# An antibody Fv against a Rhodococcus ANTAR domain-containing protein

An exposed phenylalanine stood out on this target, an ANTAR domain-containing protein from Rhodococcus. It shared a helix with several acidic side chains, a leucine and a methionine, and the binder, an antibody Fv, lay across that helix and the loop beyond it.

Target sequence: MTIEAHRDTRATRHLSALDAAIQILITARGSSYSADQAFDELLDSSMRHQVDVGDLAEALADLADGMHPDADDHRRARDVATREWGALLPGDTG

Starting Fv: VH: QVQLQQSGPELVRPGVSVKISCKGSGYTFTNSHDHWVKQSHAESLEWIGVINHKNGTTNYNQKFKDKATMTVDISSSTAYLELARLTSEDSAIYYCARFEFGEGFRFYWGQGTLVTVSS VL: DIVMTQTPKFLLVSAGDKVTITCKASQSIIFILTWYQQKPGQSPKLLIYYSSRRYTGVPDRFTGSGYGTDFTFTISTVQAEDLAVYFCQQMYSILVTFGGGTKVEIK

Here is the predicted structure of the unmutated complex.
Amino acid sequence: MTIEAHRDTRATRHLSALDAAIQILITARGSSYSADQAFDELLDSSMRHQVDVGDLAEALADLADGMHPDADDHRRARDVATREWGALLPGDTG
Amino acid sequence: QVQLQQSGPELVRPGVSVKISCKGSGYTFTNSHDHWVKQSHAESLEWIGVINHKNGTTNYNQKFKDKATMTVDISSSTAYLELARLTSEDSAIYYCARFEFGEGFRFYWGQGTLVTVSS
Amino acid sequence: DIVMTQTPKFLLVSAGDKVTITCKASQSIIFILTWYQQKPGQSPKLLIYYSSRRYTGVPDRFTGSGYGTDFTFTISTVQAEDLAVYFCQQMYSILVTFGGGTKVEIK
């Protein structure tokens, strides 16, 4: 039984992921980069790469944590996040 | 200071194709993407799709994927919507709308292109 | 597709009245909702983005609020120049959808 299934709706996960992704971008791009600019960047990337913005935010958060989820869903979002922000973030083991 | 200028009205017969242009001004064309929207009447906006200006990547509303083809010409800062095999149901005003990343949220609309399909 | 149900479809009001328009999304779009104004013979114009943020130059009488599935657009004191059709739009999904529009007329 997953208790997470009762508390983690897609939209709730996306909101948490958006908050995390915004902070990751602010941290990586410097103190003059605003939360609004970070969200605009996420939405722009979403539309350019045709990936829902919440999925993209989750992928960015995972990339920043060094997480590589095995689920086949959202592989496109993970590939986009790596392409867009892989070089911006500290490297992982490699 | 982005301005979107669309091509003029089209009066065409059924079965013909039409190609609408949307010319952006300013220096940010490749950092943006255009949405195309159909307005059949005052209270009916339908999203046709979006095209990335940098690499031409497209995403279509499934309703329009056999009707519409979106392209871009970077050298002229122009986006195109081609509508194939027109019927009276395609008579509408067609808009381009441009979303830009940068100095805040920017979403601009062209003036619209009236397409009339006469029998 | 995320269906945007916009109500009412028509309002006839007097200058000075408060106008309230609602959009309901068929699933959560968090706050990624935009409001447009389209005056007769004109293209749509952006008023509110991200549910509640006024676009540059938009008067204070226009406000938006909402989160999740239920969104509200308000004109606190309607003026004659506010005669228009108003649309909501979600961009949470890459398959963008619009509400059915609300025609506001001033008597």

All structures and shifts in binding described here came from computation, and none was confirmed by measurement. Binder residues carry the label HC (heavy chain) or LC (light chain), and unlabelled residues belong to the target. Numbering is sequential along each chain and follows no antibody scheme. Each step was compared with the parent, the best design up to that point.

## The light chain around Phe39

The first step, LC p.Ile32Val, shortened a CDR-L1 side chain that rested on Phe39. Computed binding went down. LC Val32 still reached the ring and LC Tyr92 picked up Val53, but LC Ile30 let go of Leu15. The cost may have come from how the surrounding loop settled in this parent.

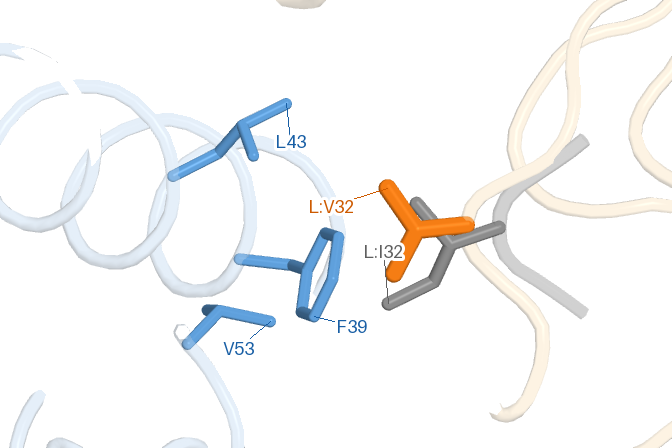
LC p.Ile32Val with Phe39, Leu43 and Val53, showing the old side chain in gray, the new one in orange and target residues in blue. Dashes in these pictures mark polar contacts in a single prediction; some don't hold up in repeat predictions, and the text doesn't count them.

Step 2 combined LC p.Tyr50Trp with LC p.Val96Pro. In CDR-L2, LC Tyr50 had lain against Phe39 and Leu43 while hydrogen bonding to Asp40, whereas LC Val96 in CDR-L3 only grazed Met47. The pair brought a large predicted loss, and the complex could not be modelled reliably. Tryptophan lacks the tyrosine hydroxyl and proline constrains the backbone, so either could have been responsible.

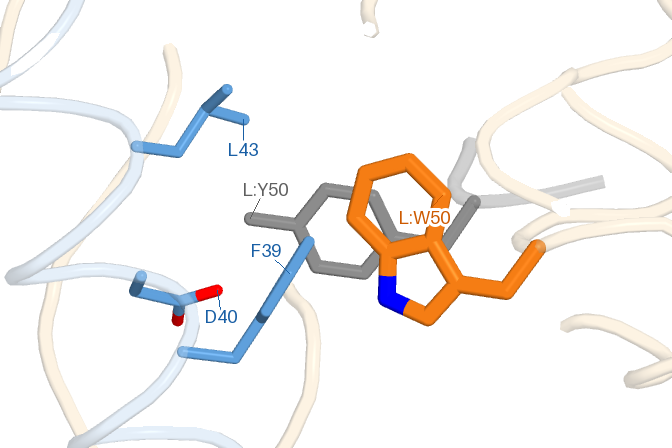
LC p.Tyr50Trp beside Phe39, Asp40 and Leu43.

## The heavy chain along Asp44 and Arg48

HC Asn52, in CDR-H2, leaned on Arg48 and hydrogen bonded to its backbone. With HC p.Asn52Trp in step 3, the Fv was predicted to bind worse. The indole kept the packing but not the hydrogen bond. HC His33 traded its contact with Met47 for a hydrogen bond to Asp44, and LC Ile30 lost Leu15. A small polar side chain probably suited this spot better than a bulky ring.

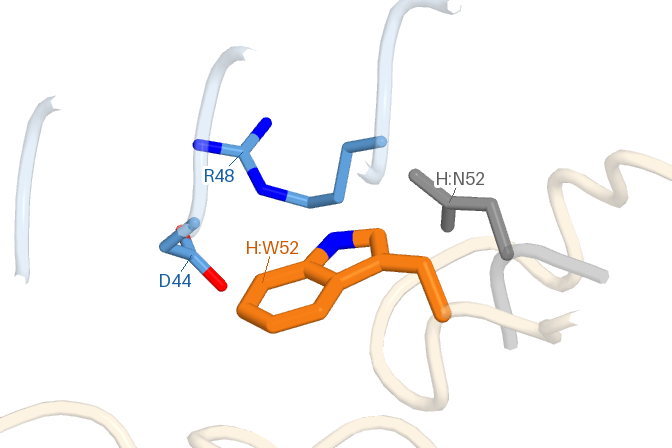
HC p.Asn52Trp near Asp44 and Arg48.

Step 4, HC p.Gly102Leu, put a side chain on a CDR-H3 position that had no stable contact with the target. Computed binding rose, and this design became the parent. HC Leu102 settled against Asp44, HC Phe101 reached Met47, and hydrogen bonds formed from HC His33 to Asp44 and from HC Asn59 to Gln50. The backbone bond from HC Thr58 to Gln50 disappeared, as did the contact of LC Ile30 with His14. Leucine likely helped by covering more of the helix, and perhaps by making the loop less flexible than glycine had left it.

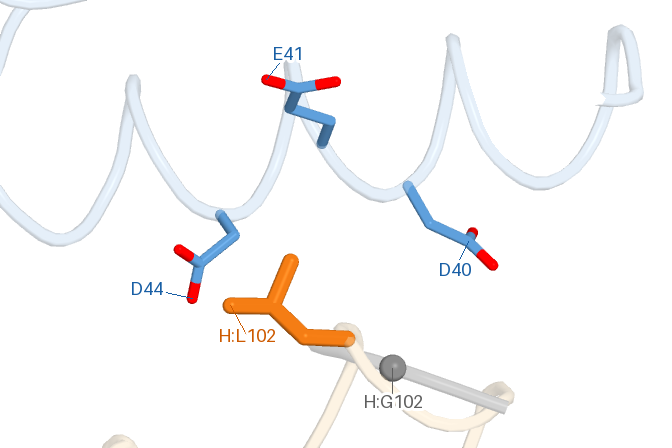
HC p.Gly102Leu alongside Asp40, Glu41 and Asp44.

## CDR-L3 at the Asp52 loop, and neighboring CDR-L1

In step 5, LC p.Ser93Lys replaced a serine that just brushed Asp52. The result was a predicted loss, even though the lysine lay against Asp52 and formed a salt bridge with it. The contacts did not explain this, although an exposed ion pair often barely repays the cost of shedding water and immobilizing a long side chain.

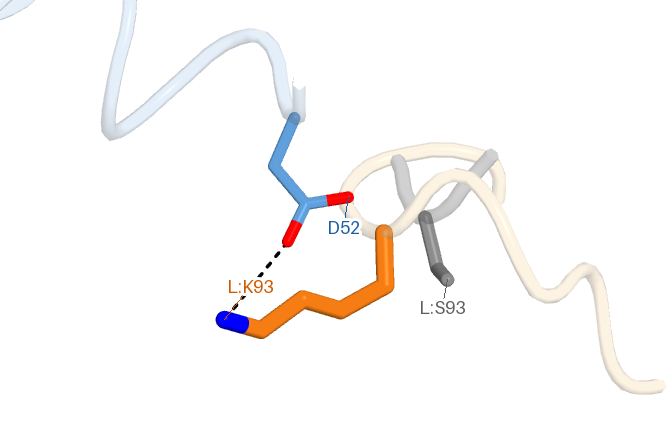
LC p.Ser93Lys next to Asp52.

Step 6 tried LC p.Ile32Val again, now on the parent carrying HC Leu102, where LC Ile32 still sat on Phe39. Computed binding went up, and the valine was kept. It held on to Phe39, and LC Ile30 joined it on the ring. The smaller side chain may have let CDR-L1 close around the phenylalanine. Since the same change had been unfavorable in step 1, its value evidently depended on the rest of the interface.

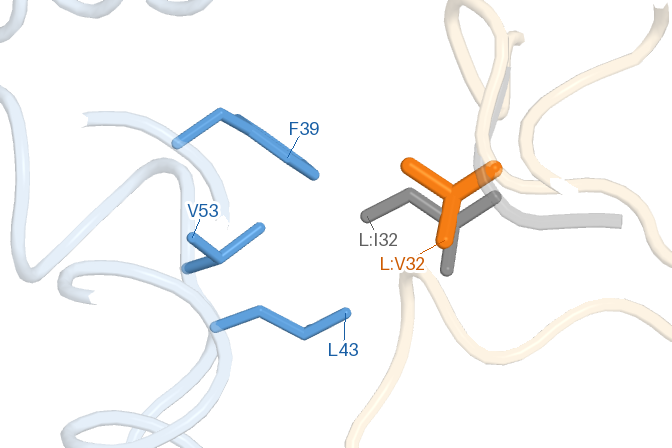
LC p.Ile32Val in the HC Leu102 background, with Phe39, Leu43 and Val53.

LC Ile94 packed against Gln50 and Val51, and its backbone hydrogen bonded to Asp52. Step 7 made the change LC p.Ile94Lys, and computed binding fell sharply. The lysine retained Gln50 and the backbone bond but lost Val51. Although LC Val32 gained Leu43, three other contacts went: HC Phe101 with Met47, HC Leu102 with Asp44 and LC Ile30 with Phe39. A long, charged side chain seemed a poor partner for Val51, and the mismatch apparently disturbed the seating of both chains.

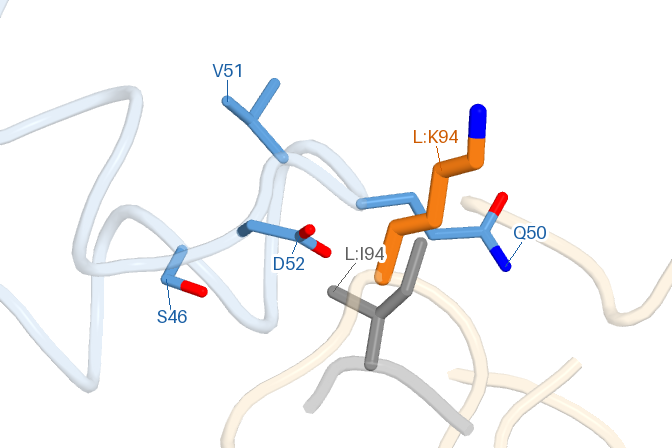
LC p.Ile94Lys among Ser46, Gln50, Val51 and Asp52.

Step 8 paired LC p.Ile30Glu with LC p.Ile94Val. The first isoleucine had been touching Leu18 and Phe39, while the second held Gln50, Val51 and Asp52 as before. This design was predicted to bind better and took over as parent. LC Val94 preserved all of those loop contacts. LC Glu30 stayed on Leu18 and hydrogen bonded to Ser16, despite lying near the negative charge of Asp19. LC Phe31 spread onto Leu18 and Ile22, and LC Tyr92 reached Gly54 but gave up its hydrogen bond to His14. LC Tyr67 left Leu15. The new polar contact and broader aromatic packing plausibly outweighed the losses, but neither change could be credited alone.

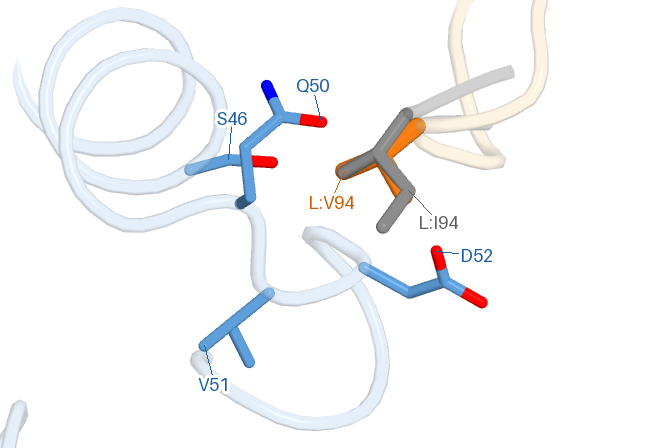
LC p.Ile94Val with Ser46, Gln50, Val51 and Asp52.

On this parent, step 9 revisited LC p.Ser93Lys, the serine again scarcely touching Asp52. The predicted loss was large. The Fv adopted a different pose, in which the lysine lay on Asp52 but formed its salt bridge with Asp55. Nearby carboxylates may have offered it competing partners at the expense of the overall fit.

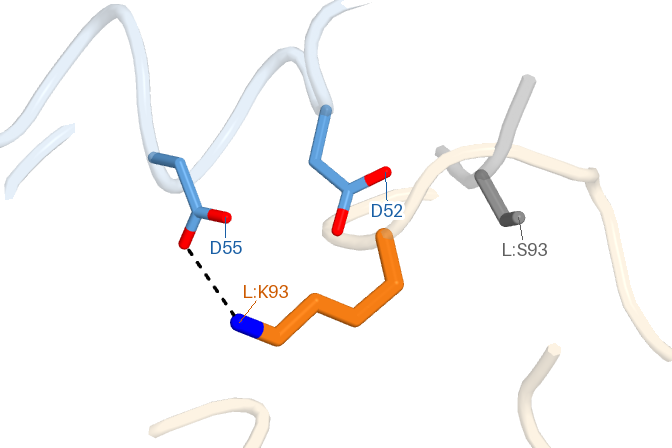
LC p.Ser93Lys with Asp52 and Asp55.

Step 10 made LC p.Ser93Lys together with LC p.Val96Leu. The serine had its marginal contact with Asp52, and the valine by now had no lasting one. Computed binding stayed about level, so the parent remained. LC Lys93 packed and paired with Asp52, while HC Leu102 lost Asp44 and LC Met91 lost Met47. Comparison with step 9 suggested that LC Leu96 offset the lysine's penalty, perhaps by supporting the loop, since it made no steady target contact itself.

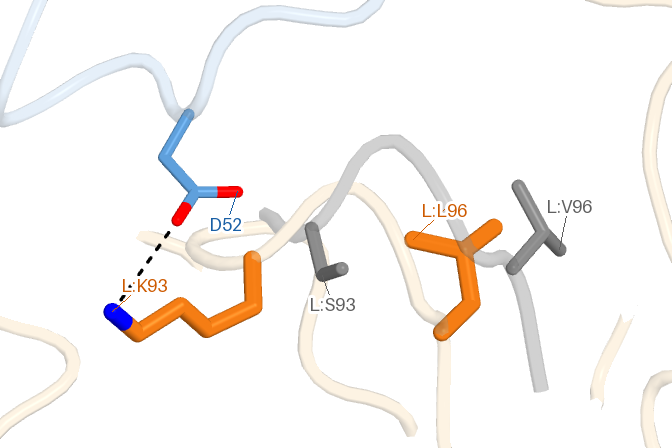
LC p.Ser93Lys and LC p.Val96Leu, with Asp52.

## The loops surrounding Met47

HC Asp34 lay in CDR-H1 without any persistent contact with the target, and step 11 introduced HC p.Asp34Thr. The design was predicted to bind much worse. The threonine made no steady contact either, yet the pose was different. Direct contacts offered no explanation, but the aspartate sat between HC His33 and HC His35 and may have helped to shape their loop.

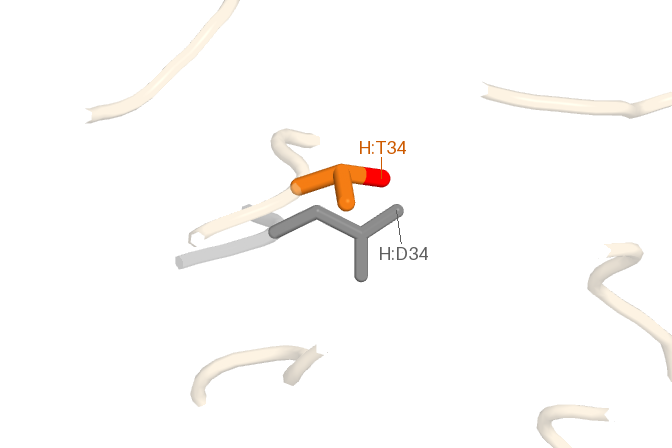
HC p.Asp34Thr, with the old binder laid onto the new pose and no target residue close enough to draw.

Step 12 brought LC p.Tyr92Phe and LC p.Val94Pro into CDR-L3. The tyrosine had covered Val53 and Gly54, with a main-chain hydrogen bond to Val53, and the valine had packed on Gln50 and Val51 with its backbone bonded to Asp52. Computed binding dropped steeply. LC Phe92 kept the tyrosine's contacts and added Asp52. LC Pro94 touched Gln50, Val51 and Asp52 but lacked the hydrogen bond. LC Met91 gained Leu43, while HC His33 and HC Phe101 lost Met47 and HC Leu102 lost Asp44. Proline, having no backbone NH to donate, was the likelier cause, although the two changes were not separated.

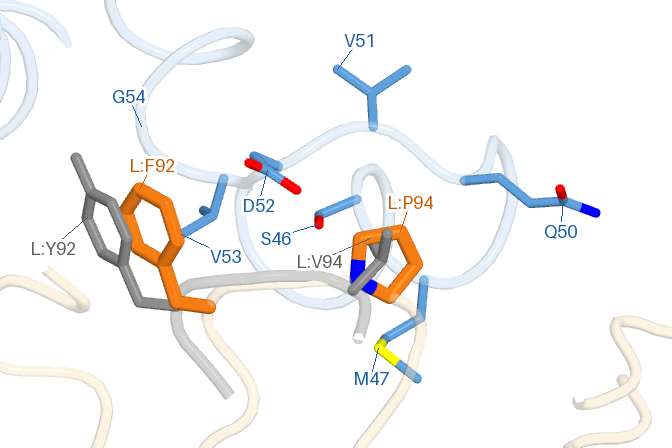
LC p.Val94Pro and LC p.Tyr92Phe against the stretch from Ser46 to Gly54, including Val51, Asp52 and Val53.

In step 13, HC p.Phe99Tyr altered a CDR-H3 ring that only skimmed Met47, and LC p.Val32Leu enlarged the residue resting on Phe39. A large predicted loss followed. The pose shifted, and neither new side chain held a steady contact. HC His33 and HC Leu102 both came off Asp44, and moving LC Glu30 away from Asp19 did not compensate. The added hydroxyl or the differently branched leucine may have crowded the interface.

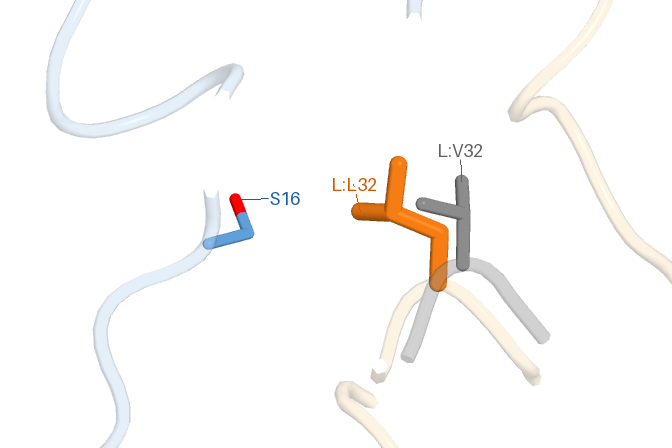
LC p.Val32Leu with Ser16, the old binder laid onto the new pose.

## The heavy-chain edge at Arg48

HC His33 hydrogen bonded to Asp44 and lay against Met47 and Arg48. Step 14, HC p.His33Met, left computed binding essentially unchanged and was not carried forward. The methionine kept both packing contacts without the hydrogen bond, and HC Phe99 closed in on Met47. Either that bond was worth little or the extra nonpolar contact made up for it.

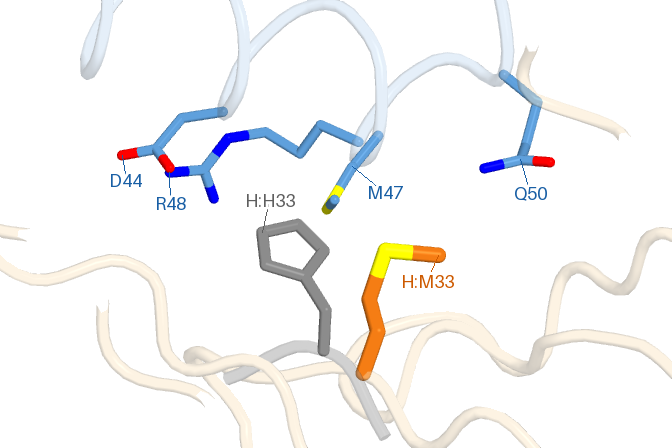
HC p.His33Met among Asp44, Met47, Arg48 and Gln50.

Step 15, HC p.His53Ala, trimmed a CDR-H2 residue that did not consistently reach the target. There was no clear predicted gain or loss, and the parent stood. The alanine also stayed clear, suggesting that this side chain contributed little.

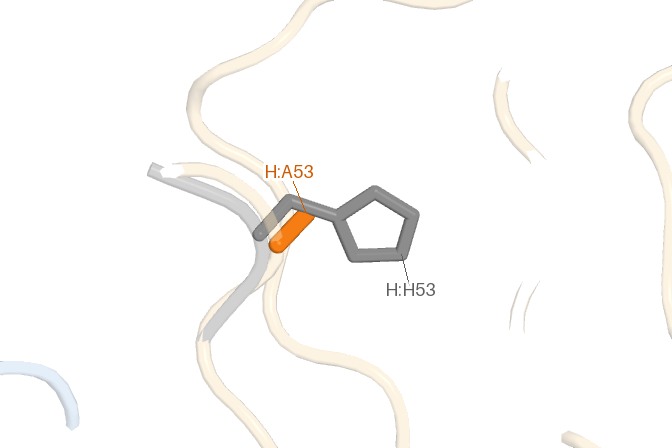
HC p.His53Ala, with no target residue near enough to be shown.

In step 16, HC p.Asn55Thr replaced an asparagine in glancing contact with Arg48. The Fv was predicted to bind about as well as the parent, which was retained. The threonine had no regular contact, so the brush with Arg48 had probably mattered little.

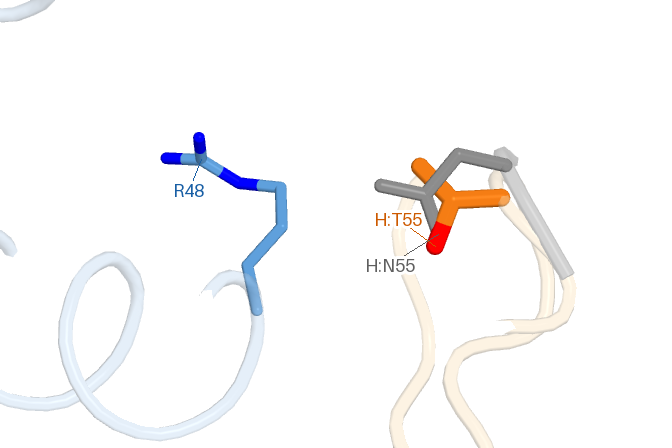
HC p.Asn55Thr near Arg48.

## The interface as a whole

The best design was the one from step 8, carrying HC p.Gly102Leu, LC p.Ile30Glu, LC p.Ile32Val and LC p.Ile94Val. It was predicted to bind far better than the starting Fv, and its interface was modelled with confidence.

Final Fv: VH: QVQLQQSGPELVRPGVSVKISCKGSGYTFTNSHDHWVKQSHAESLEWIGVINHKNGTTNYNQKFKDKATMTVDISSSTAYLELARLTSEDSAIYYCARFEFLEGFRFYWGQGTLVTVSS VL: DIVMTQTPKFLLVSAGDKVTITCKASQSIEFVLTWYQQKPGQSPKLLIYYSSRRYTGVPDRFTGSGYGTDFTFTISTVQAEDLAVYFCQQMYSVLVTFGGGTKVEIK

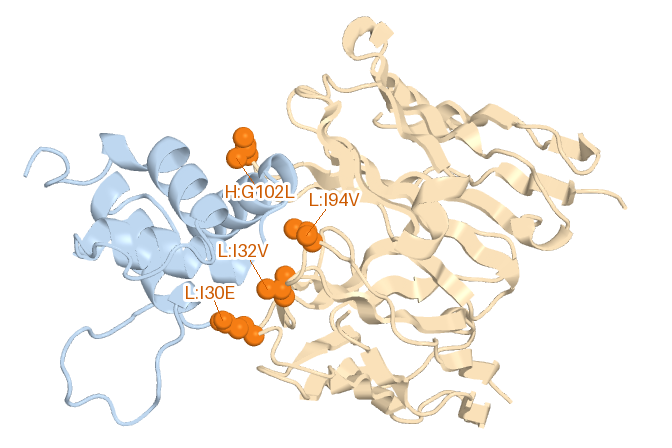
The whole final complex, with the target in pale blue, the binder in pale orange and the side chains that differ from the start as orange spheres.

The predictions favored nonpolar cover along the helix bearing Phe39, Leu43 and Met47. LC Phe31, LC Val32 and LC Tyr50 surrounded Phe39, with the valine preferred to isoleucine only once HC Leu102 was present. HC Phe101 spanned Asp40 to Met47, HC Leu102 covered Asp44, and HC His35 and LC Met91 bordered Met47, as did HC position 33, where histidine or methionine served.

On the target's loop, the models favored a compact, branched hydrophobic residue at LC position 94 with its backbone free to bond to Asp52, and an aromatic at LC position 92 over Val53 and Gly54. Polar contacts completed the interface: LC Glu30 with Ser16, LC Arg53 with Asp36, LC Tyr50 with Asp40 and HC Asn59 with Gln50.

The predictions argued against lysine at LC position 93 or 94, however inviting the nearby acids looked, and against tryptophan at HC position 52 or threonine in place of HC Asp34. Proline in CDR-L3 and larger residues at LC positions 32 and 50 or HC position 99 were also suspect, though that evidence came mostly from paired changes.